The target is a carrier domain-containing protein.

Target sequence: MSVKSARPRPAEQTRTGDPVTENRAAVCKAAYERPADELEEQVACVIAEVLDVDLVGRRDSFYDFGGTSLAAIRICARIERRLGLRVDPAWLLEHDELADFAEQIRLGAA

Starting nanobody, numbered sequentially along the chain: QVQLVESGGGLVQPGGSLRLSCAASGFTFSDAFLTWVRQAPGKGPEWIADIYGGEPDNRDDSTKGRFTISRDNAKNTLYLQMTSLKPEDTALYYCTAKDLSGGSFGNAPEYRGPGTQVTVSS

All structures and binding effects here are computed predictions, not measurements.

## Three CDR3 positions

What does L100Y+F105V+E110D do to the starting binder, our first template? L100 touches target I73, F105 lies against target I73, C76, A77 and P89, and E110 pairs with target R81.

The design is predicted to bind far worse. Y100 and D110 keep their partners, though D110 nears the like charge of target E80. V105 reaches only target P89, so lost packing is a plausible cause.

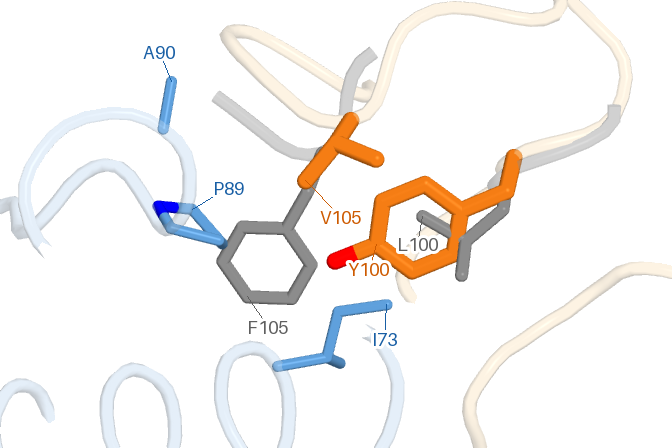
F105V and L100Y near target I73, P89 and A90, with the old binder overlaid on the new pose (old side chains gray, new orange, target blue). These views use one predicted model apiece and draw its polar contacts as dashes; the text counts only contacts that most of the models share.

## Threonine at 33

How does F33T fare, given that the binder's ring rests on target I73, R74 and A77?

Predicted binding is far worse, and no reliable pose emerges. Threonine is probably too small and polar to cover this stretch of helix.

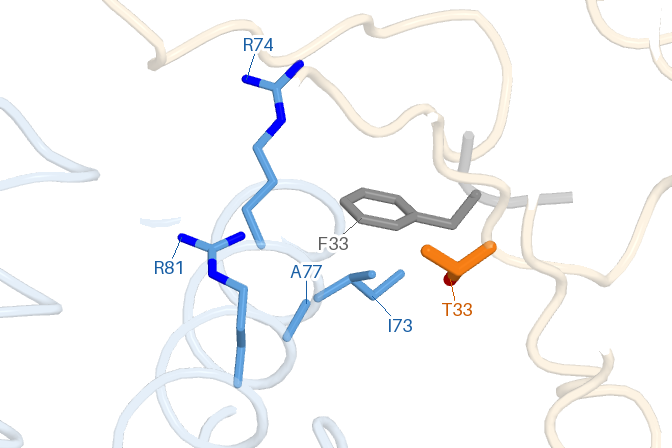
F33T beside target I73, R74, A77 and R81.

## Positions 59, 105 and 110

What about R59N+F105W+E110D? Binder R59 contacts target P19, V50 and D52, F105 covers the patch from target I73 to P89, and E110 pairs with target R81.

This design is predicted to bind better and becomes the template. N59 hydrogen-bonds to target R81, while W105 packs against target I73, A77 and P89 and hydrogen-bonds to E80. D110 has no steady partner, and binder K98 loses its salt bridge to target E80. The indole may suit a greasy patch with an acidic edge, though its contribution is not isolated.

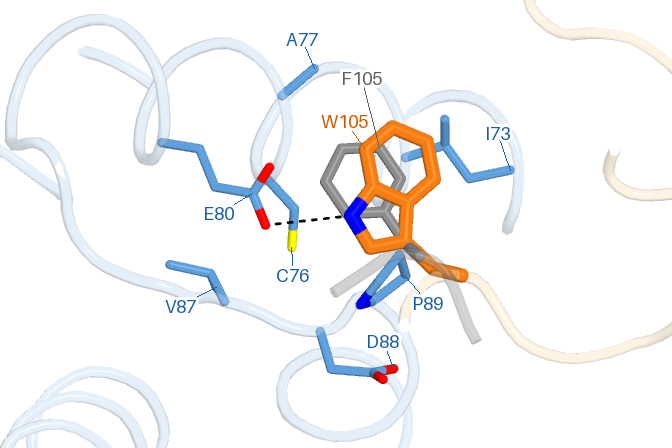
F105W among target I73, A77, E80 and P89.

## Positions 55, 57 and 105

What follows from E55Q+D57W+W105I? Binder E55 contacts target L70 and R74, D57 touches target R74 and pairs with R78, and W105 makes the contacts just described.

The result is predicted to bind far worse and cannot be placed with confidence. Losing the indole, or two acids near target arginines, could be responsible.

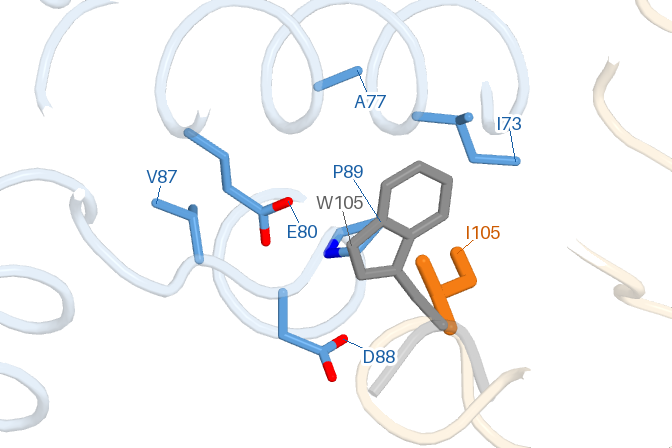
W105I overlaid on the earlier pose, near target I73, A77, E80 and P89.

## Arginine at 59

What if N59R alone restores the original residue, replacing the asparagine bonded to target R81?

The reversal is predicted to bind worse. R59 regains its bonds to target D52 and the V50 backbone but sits close to target R74. Repulsion in this arginine-rich area may explain the preference for asparagine.

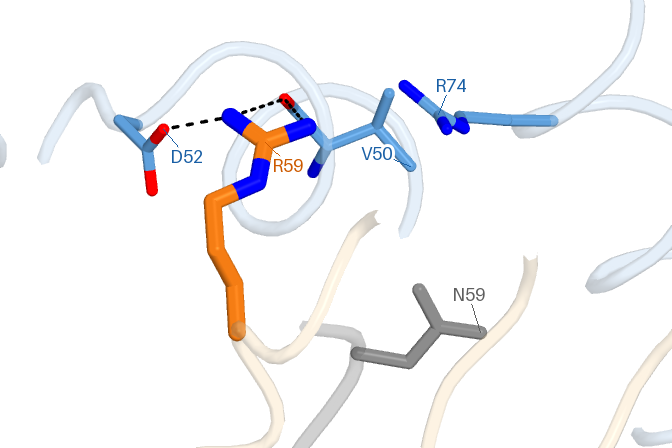
N59R near target V50, D52 and R74, with the old binder overlaid on the new pose.

## Tyrosine at 106

Binder G106 offers only a backbone hydrogen bond to target R86. What does G106Y do?

It is predicted to bind better and joins the template. Y106 keeps that bond and lies against target R86, V87, D88 and W91, probably covering surface that glycine left bare.

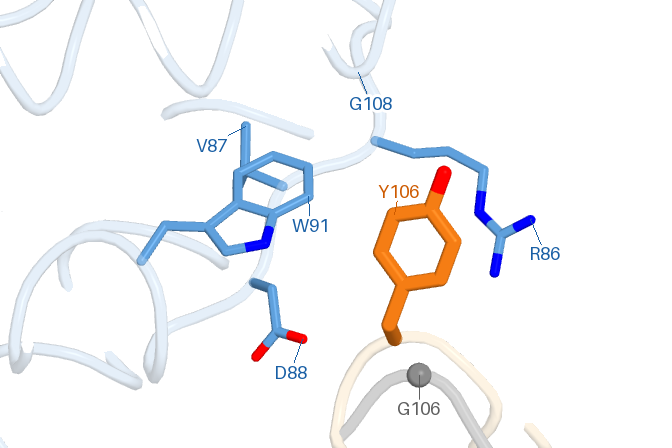
G106Y beside target R86, V87, D88 and W91.

## Positions 56, 105 and 107

How does P56T+W105Y+N107E compare? Binder P56 and N107 only graze target R74 and R86 respectively, while W105 contacts target I73, A77, E80 and P89.

It is predicted to bind far worse. T56 gains a backbone bond to target R74, but binder D57 loses its salt bridge there, and E107 finds no partner. Y105 still bonds to target E80 yet misses A77, suggesting that the smaller ring fills the site less well.

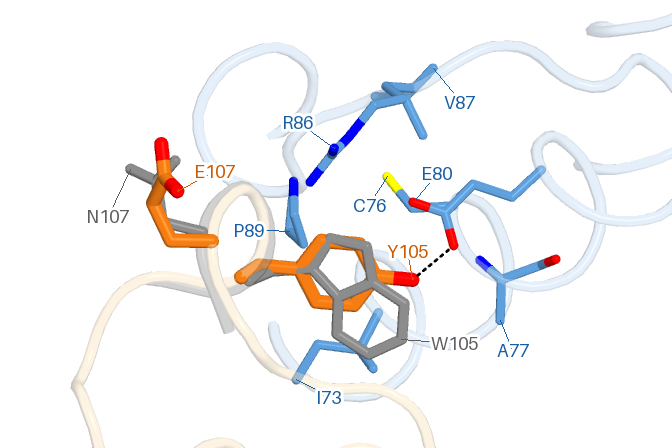
W105Y and N107E near target I73, A77, E80, R86 and P89.

## Positions 50, 56 and 107

What happens with D50L+P56L+N107V? Binder D50 forms a salt bridge with target R74, while P56 and N107 brush target R74 and R86.

Far worse binding is predicted, with no dependable pose. Replacing an acid with leucine beside an arginine is a likely cost.

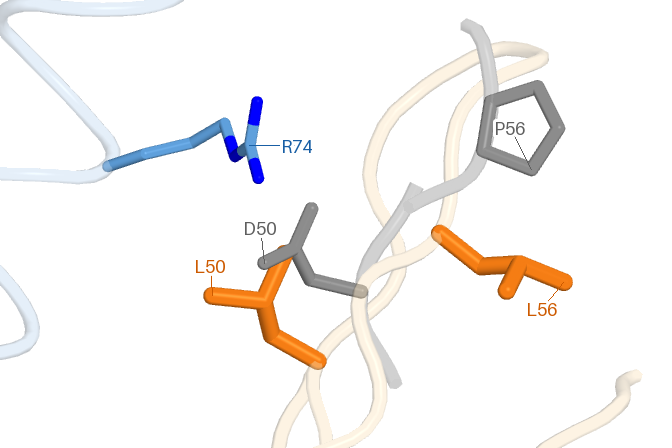
D50L and P56L beside target R74.

## Three CDR2 positions

Binder I51 grazes target R74, Y52 rests on target L70, and N59 bonds to target R81. Where does I51L+Y52V+N59D lead?

This combination is predicted to bind worse. D59 forms salt bridges with target R78 and R81, V52 touches target L70 and I73, and L51 stays marginal. Binder F33 loses contact with target R74, but these mostly favorable-looking changes do not clearly explain the result.

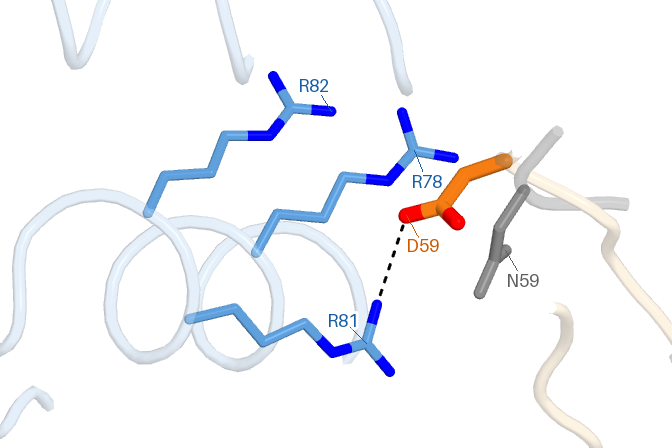
N59D near target R78, R81 and R82.

## Positions 54, 59 and 106

What does G54D+N59R+Y106W bring? Binder G54 has no steady contact, N59 bonds to target R81, and Y106 spans target R86 to D88 and W91.

Predicted binding is far worse. D54 stays unengaged, and R59 returns to target V50 and D52. W106 hydrogen-bonds to target D88 but loses the V87 contact and the backbone bond to R86. N59R was unfavorable alone, and the bulkier ring may add to that cost.

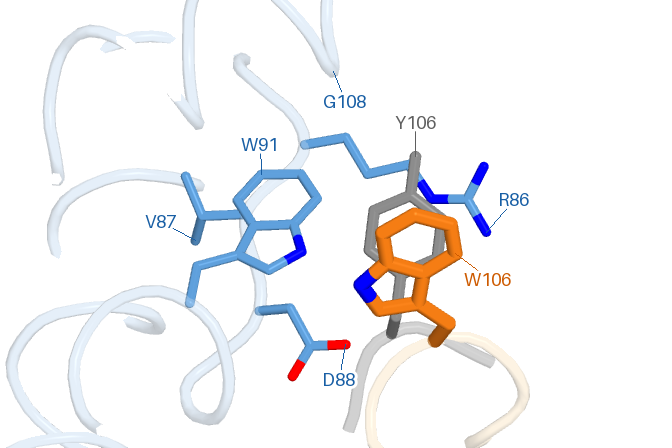
Y106W beside target R86, V87, D88 and W91.

## Positions 35, 56 and 104

How does T35Q+P56W+S104W fare? Binder T35 and P56 scarcely reach target R81 and R74 respectively, and S104 has no steady partner.

The design is predicted to bind far worse. Q35 bonds to target R81, but neither tryptophan gains real contact. The pose shifts, perhaps to accommodate the bulk, breaking polar links from binder D57, N59 and Y106 to target R74, R81 and R86.

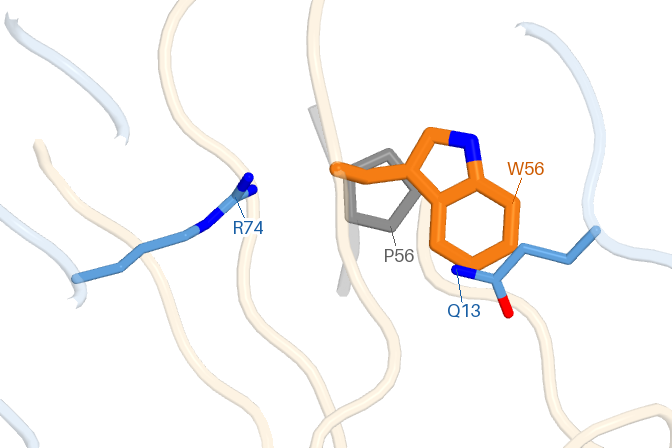
P56W near target Q13 and R74.

## Positions 50, 52 and 103

And D50G+Y52F+G103L? Binder D50 pairs with target R74, Y52 touches target L70, and G103 makes no lasting contact.

This variant is predicted to bind far worse, and its placement is uncertain. As with D50L, removal of the acid is a suspect, though neither design isolates it.

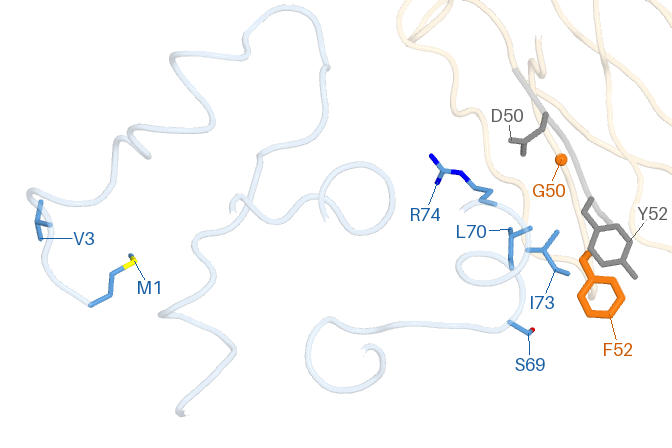
Y52F and D50G near target L70, I73 and R74.

## Positions 98, 106 and 107

What comes of K98R+Y106F+N107D? Binder K98 lacks a steady partner, Y106 bonds to target R86 and covers its neighbors, and N107 skims that same arginine.

Worse binding is predicted. R98 pairs with target E80, and D107 is unengaged. F106 keeps the packing but loses the backbone bond, and binder N59 loses its bond to target R81. Those losses may outweigh the new salt bridge.

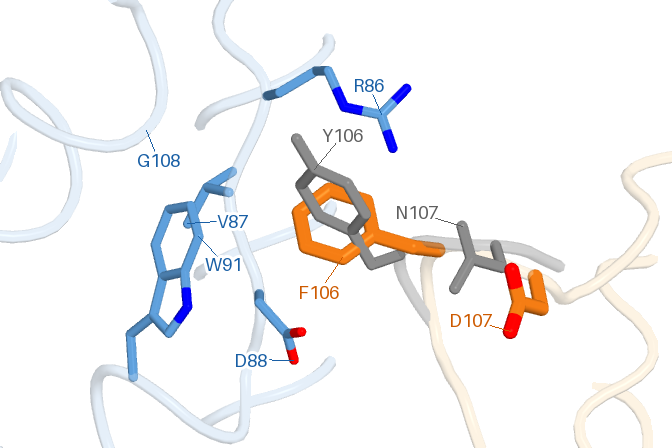
Y106F and N107D near target R86, V87, D88 and W91.

## Arginine at 98

What does K98R do alone, replacing a lysine with no steady target contact?

It is predicted to bind about as well, so the template stands. R98 forms a salt bridge with target E80 but approaches target R86, and attraction and repulsion may cancel.

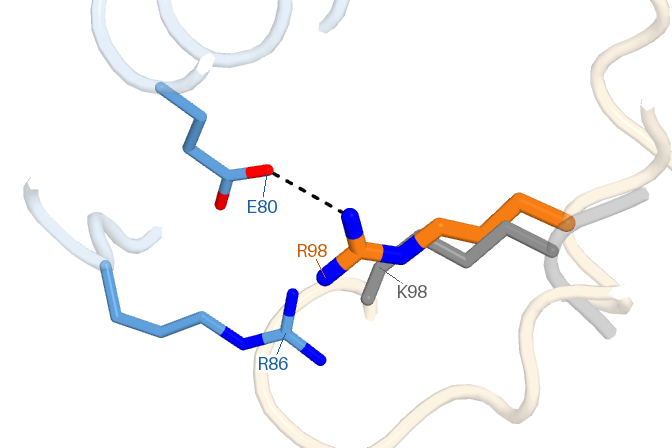
K98R near target E80 and R86.

## Phenylalanine at 106

What about Y106F alone, which removes the hydroxyl from the ring lying on target R86, V87, D88 and W91?

The design is predicted to bind worse. The packing remains and binder W105 gains a bond to the target V87 backbone, but F106 lacks the backbone bond to target R86. The hydroxyl may help indirectly, by positioning the loop.

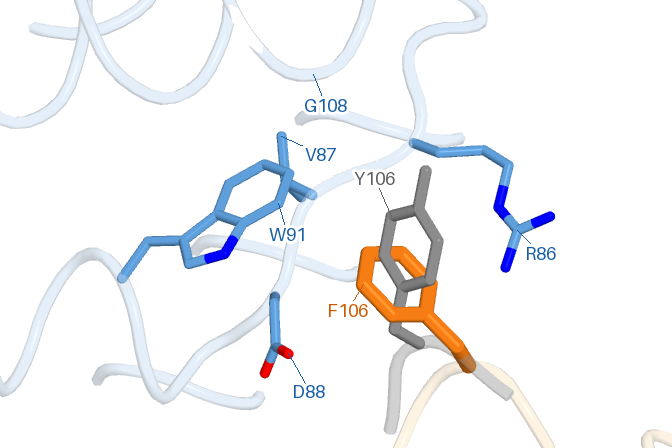
Y106F beside target R86, V87, D88 and W91.

## Proline at 105

Binder W105 covers target I73, A77 and P89 and bonds to E80. How does W105P compare?

Predicted binding is worse. P105 retains only target I73 and P89, and binder F33 loses target A77. This suggests that the indole's breadth and hydrogen bond matter, although proline may also alter the loop.

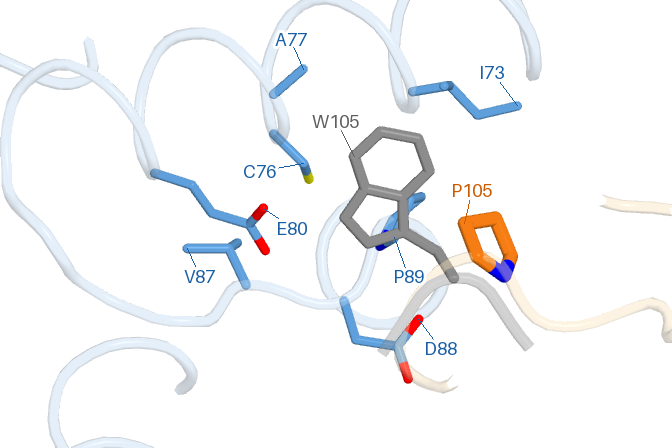
W105P among target I73, A77, E80 and P89.

## Positions 56, 57 and 98

What is the effect of P56T+D57W+K98R? Binder P56 grazes target R74, D57 forms a salt bridge with it, and K98 is unengaged.

This design is predicted to bind better and becomes the template. W57 lies against target L70 and R74, R98 pairs with target E80 and touches R86, and T56 has no steady contact. Binder D50 switches from target R74 to R81, which binder T35 now also bonds, while binder F33 and E55 lose their links to target R74.

Tryptophan can cover both a leucine and an arginine's flat face, making W57 a plausible contributor. K98R alone made little difference, but the other two substitutions are not separated.

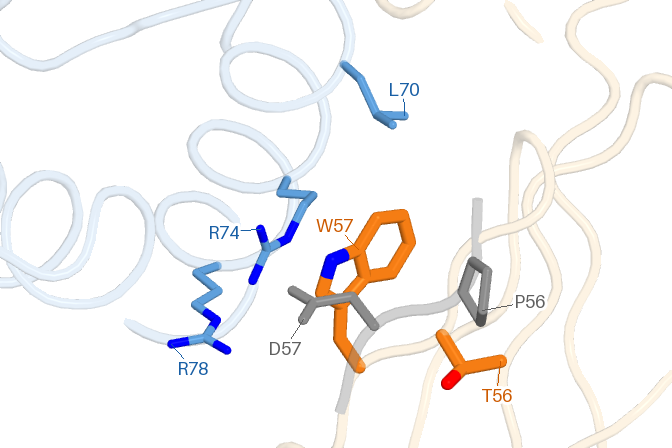
D57W and P56T near target L70, R74 and R78.

## Positions 98, 105 and 108

How does R98S+W105Q+A108Y turn out? Binder R98 contacts target E80 and R86, W105 covers target I73, A77, E80 and P89, and A108 brushes target R86.

It is predicted to bind far worse. S98 loses contact, Q105 merely grazes target D88, and Y108 settles on target A77 and E80. The pose shifts and binder Y106 leaves target R86, plausibly because W105 no longer anchors the loop.

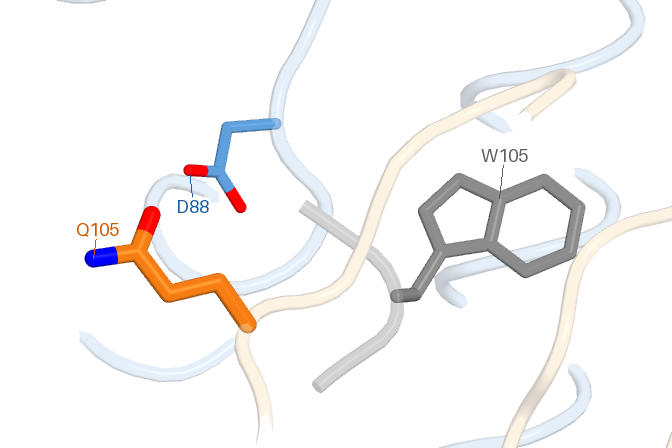
W105Q near target D88, with the old binder overlaid on the new pose.

## Positions 35, 50 and 57

Binder T35 and D50 both engage target R81, and W57 covers target L70 and R74. What does T35Y+D50Q+W57Q do?

Far worse binding is predicted, without a trustworthy pose. Lost charge, lost aromatic packing and crowding by tyrosine could each contribute.

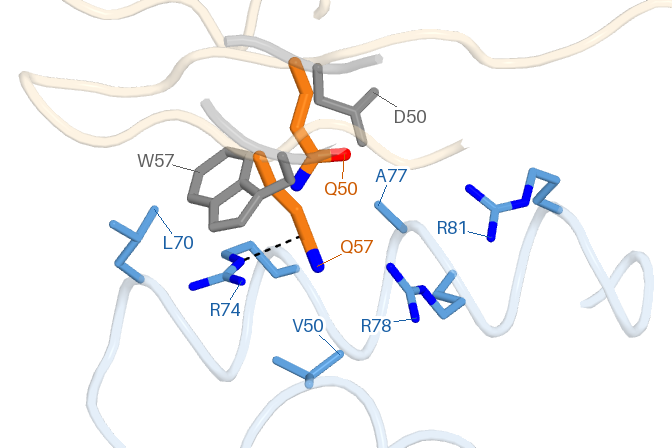
W57Q and D50Q near target L70, R74, R78 and R81.

## What the target favors

The best design carries P56T+D57W+R59N+K98R+F105W+G106Y+E110D and is predicted to bind far better than the starting nanobody.

Final sequence: QVQLVESGGGLVQPGGSLRLSCAASGFTFSDAFLTWVRQAPGKGPEWIADIYGGETWNNDDSTKGRFTISRDNAKNTLYLQMTSLKPEDTALYYCTARDLSGGSWYNAPDYRGPGTQVTVSS

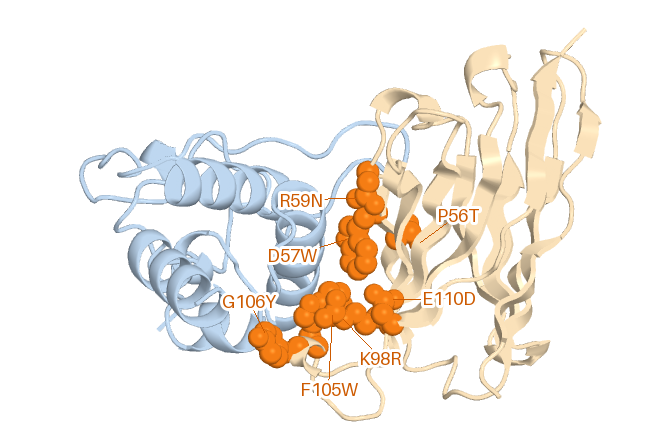
The final complex, with the target pale blue, the binder pale orange and side chains that differ from the start as orange spheres.

The predictions favor aromatic side chains across the interface. Single substitutions support binder F33 on target I73 and A77, W105 between that helix and target P89 with a bond to E80, and Y106 on target R86 to D88 and W91. Binder W57 on target L70 and R74 is supported only in combination.

Near the target's arginines, the predictions favor asparagine over arginine at binder position 59, and apparently an acid at 50: every design replacing D50 loses a reliable pose, though each has other substitutions too. They argue against shrinking binder residues 33 or 105, swapping Y106 for phenylalanine, or adding several bulky groups where there is little contact. An extra salt bridge does not by itself ensure better predicted binding.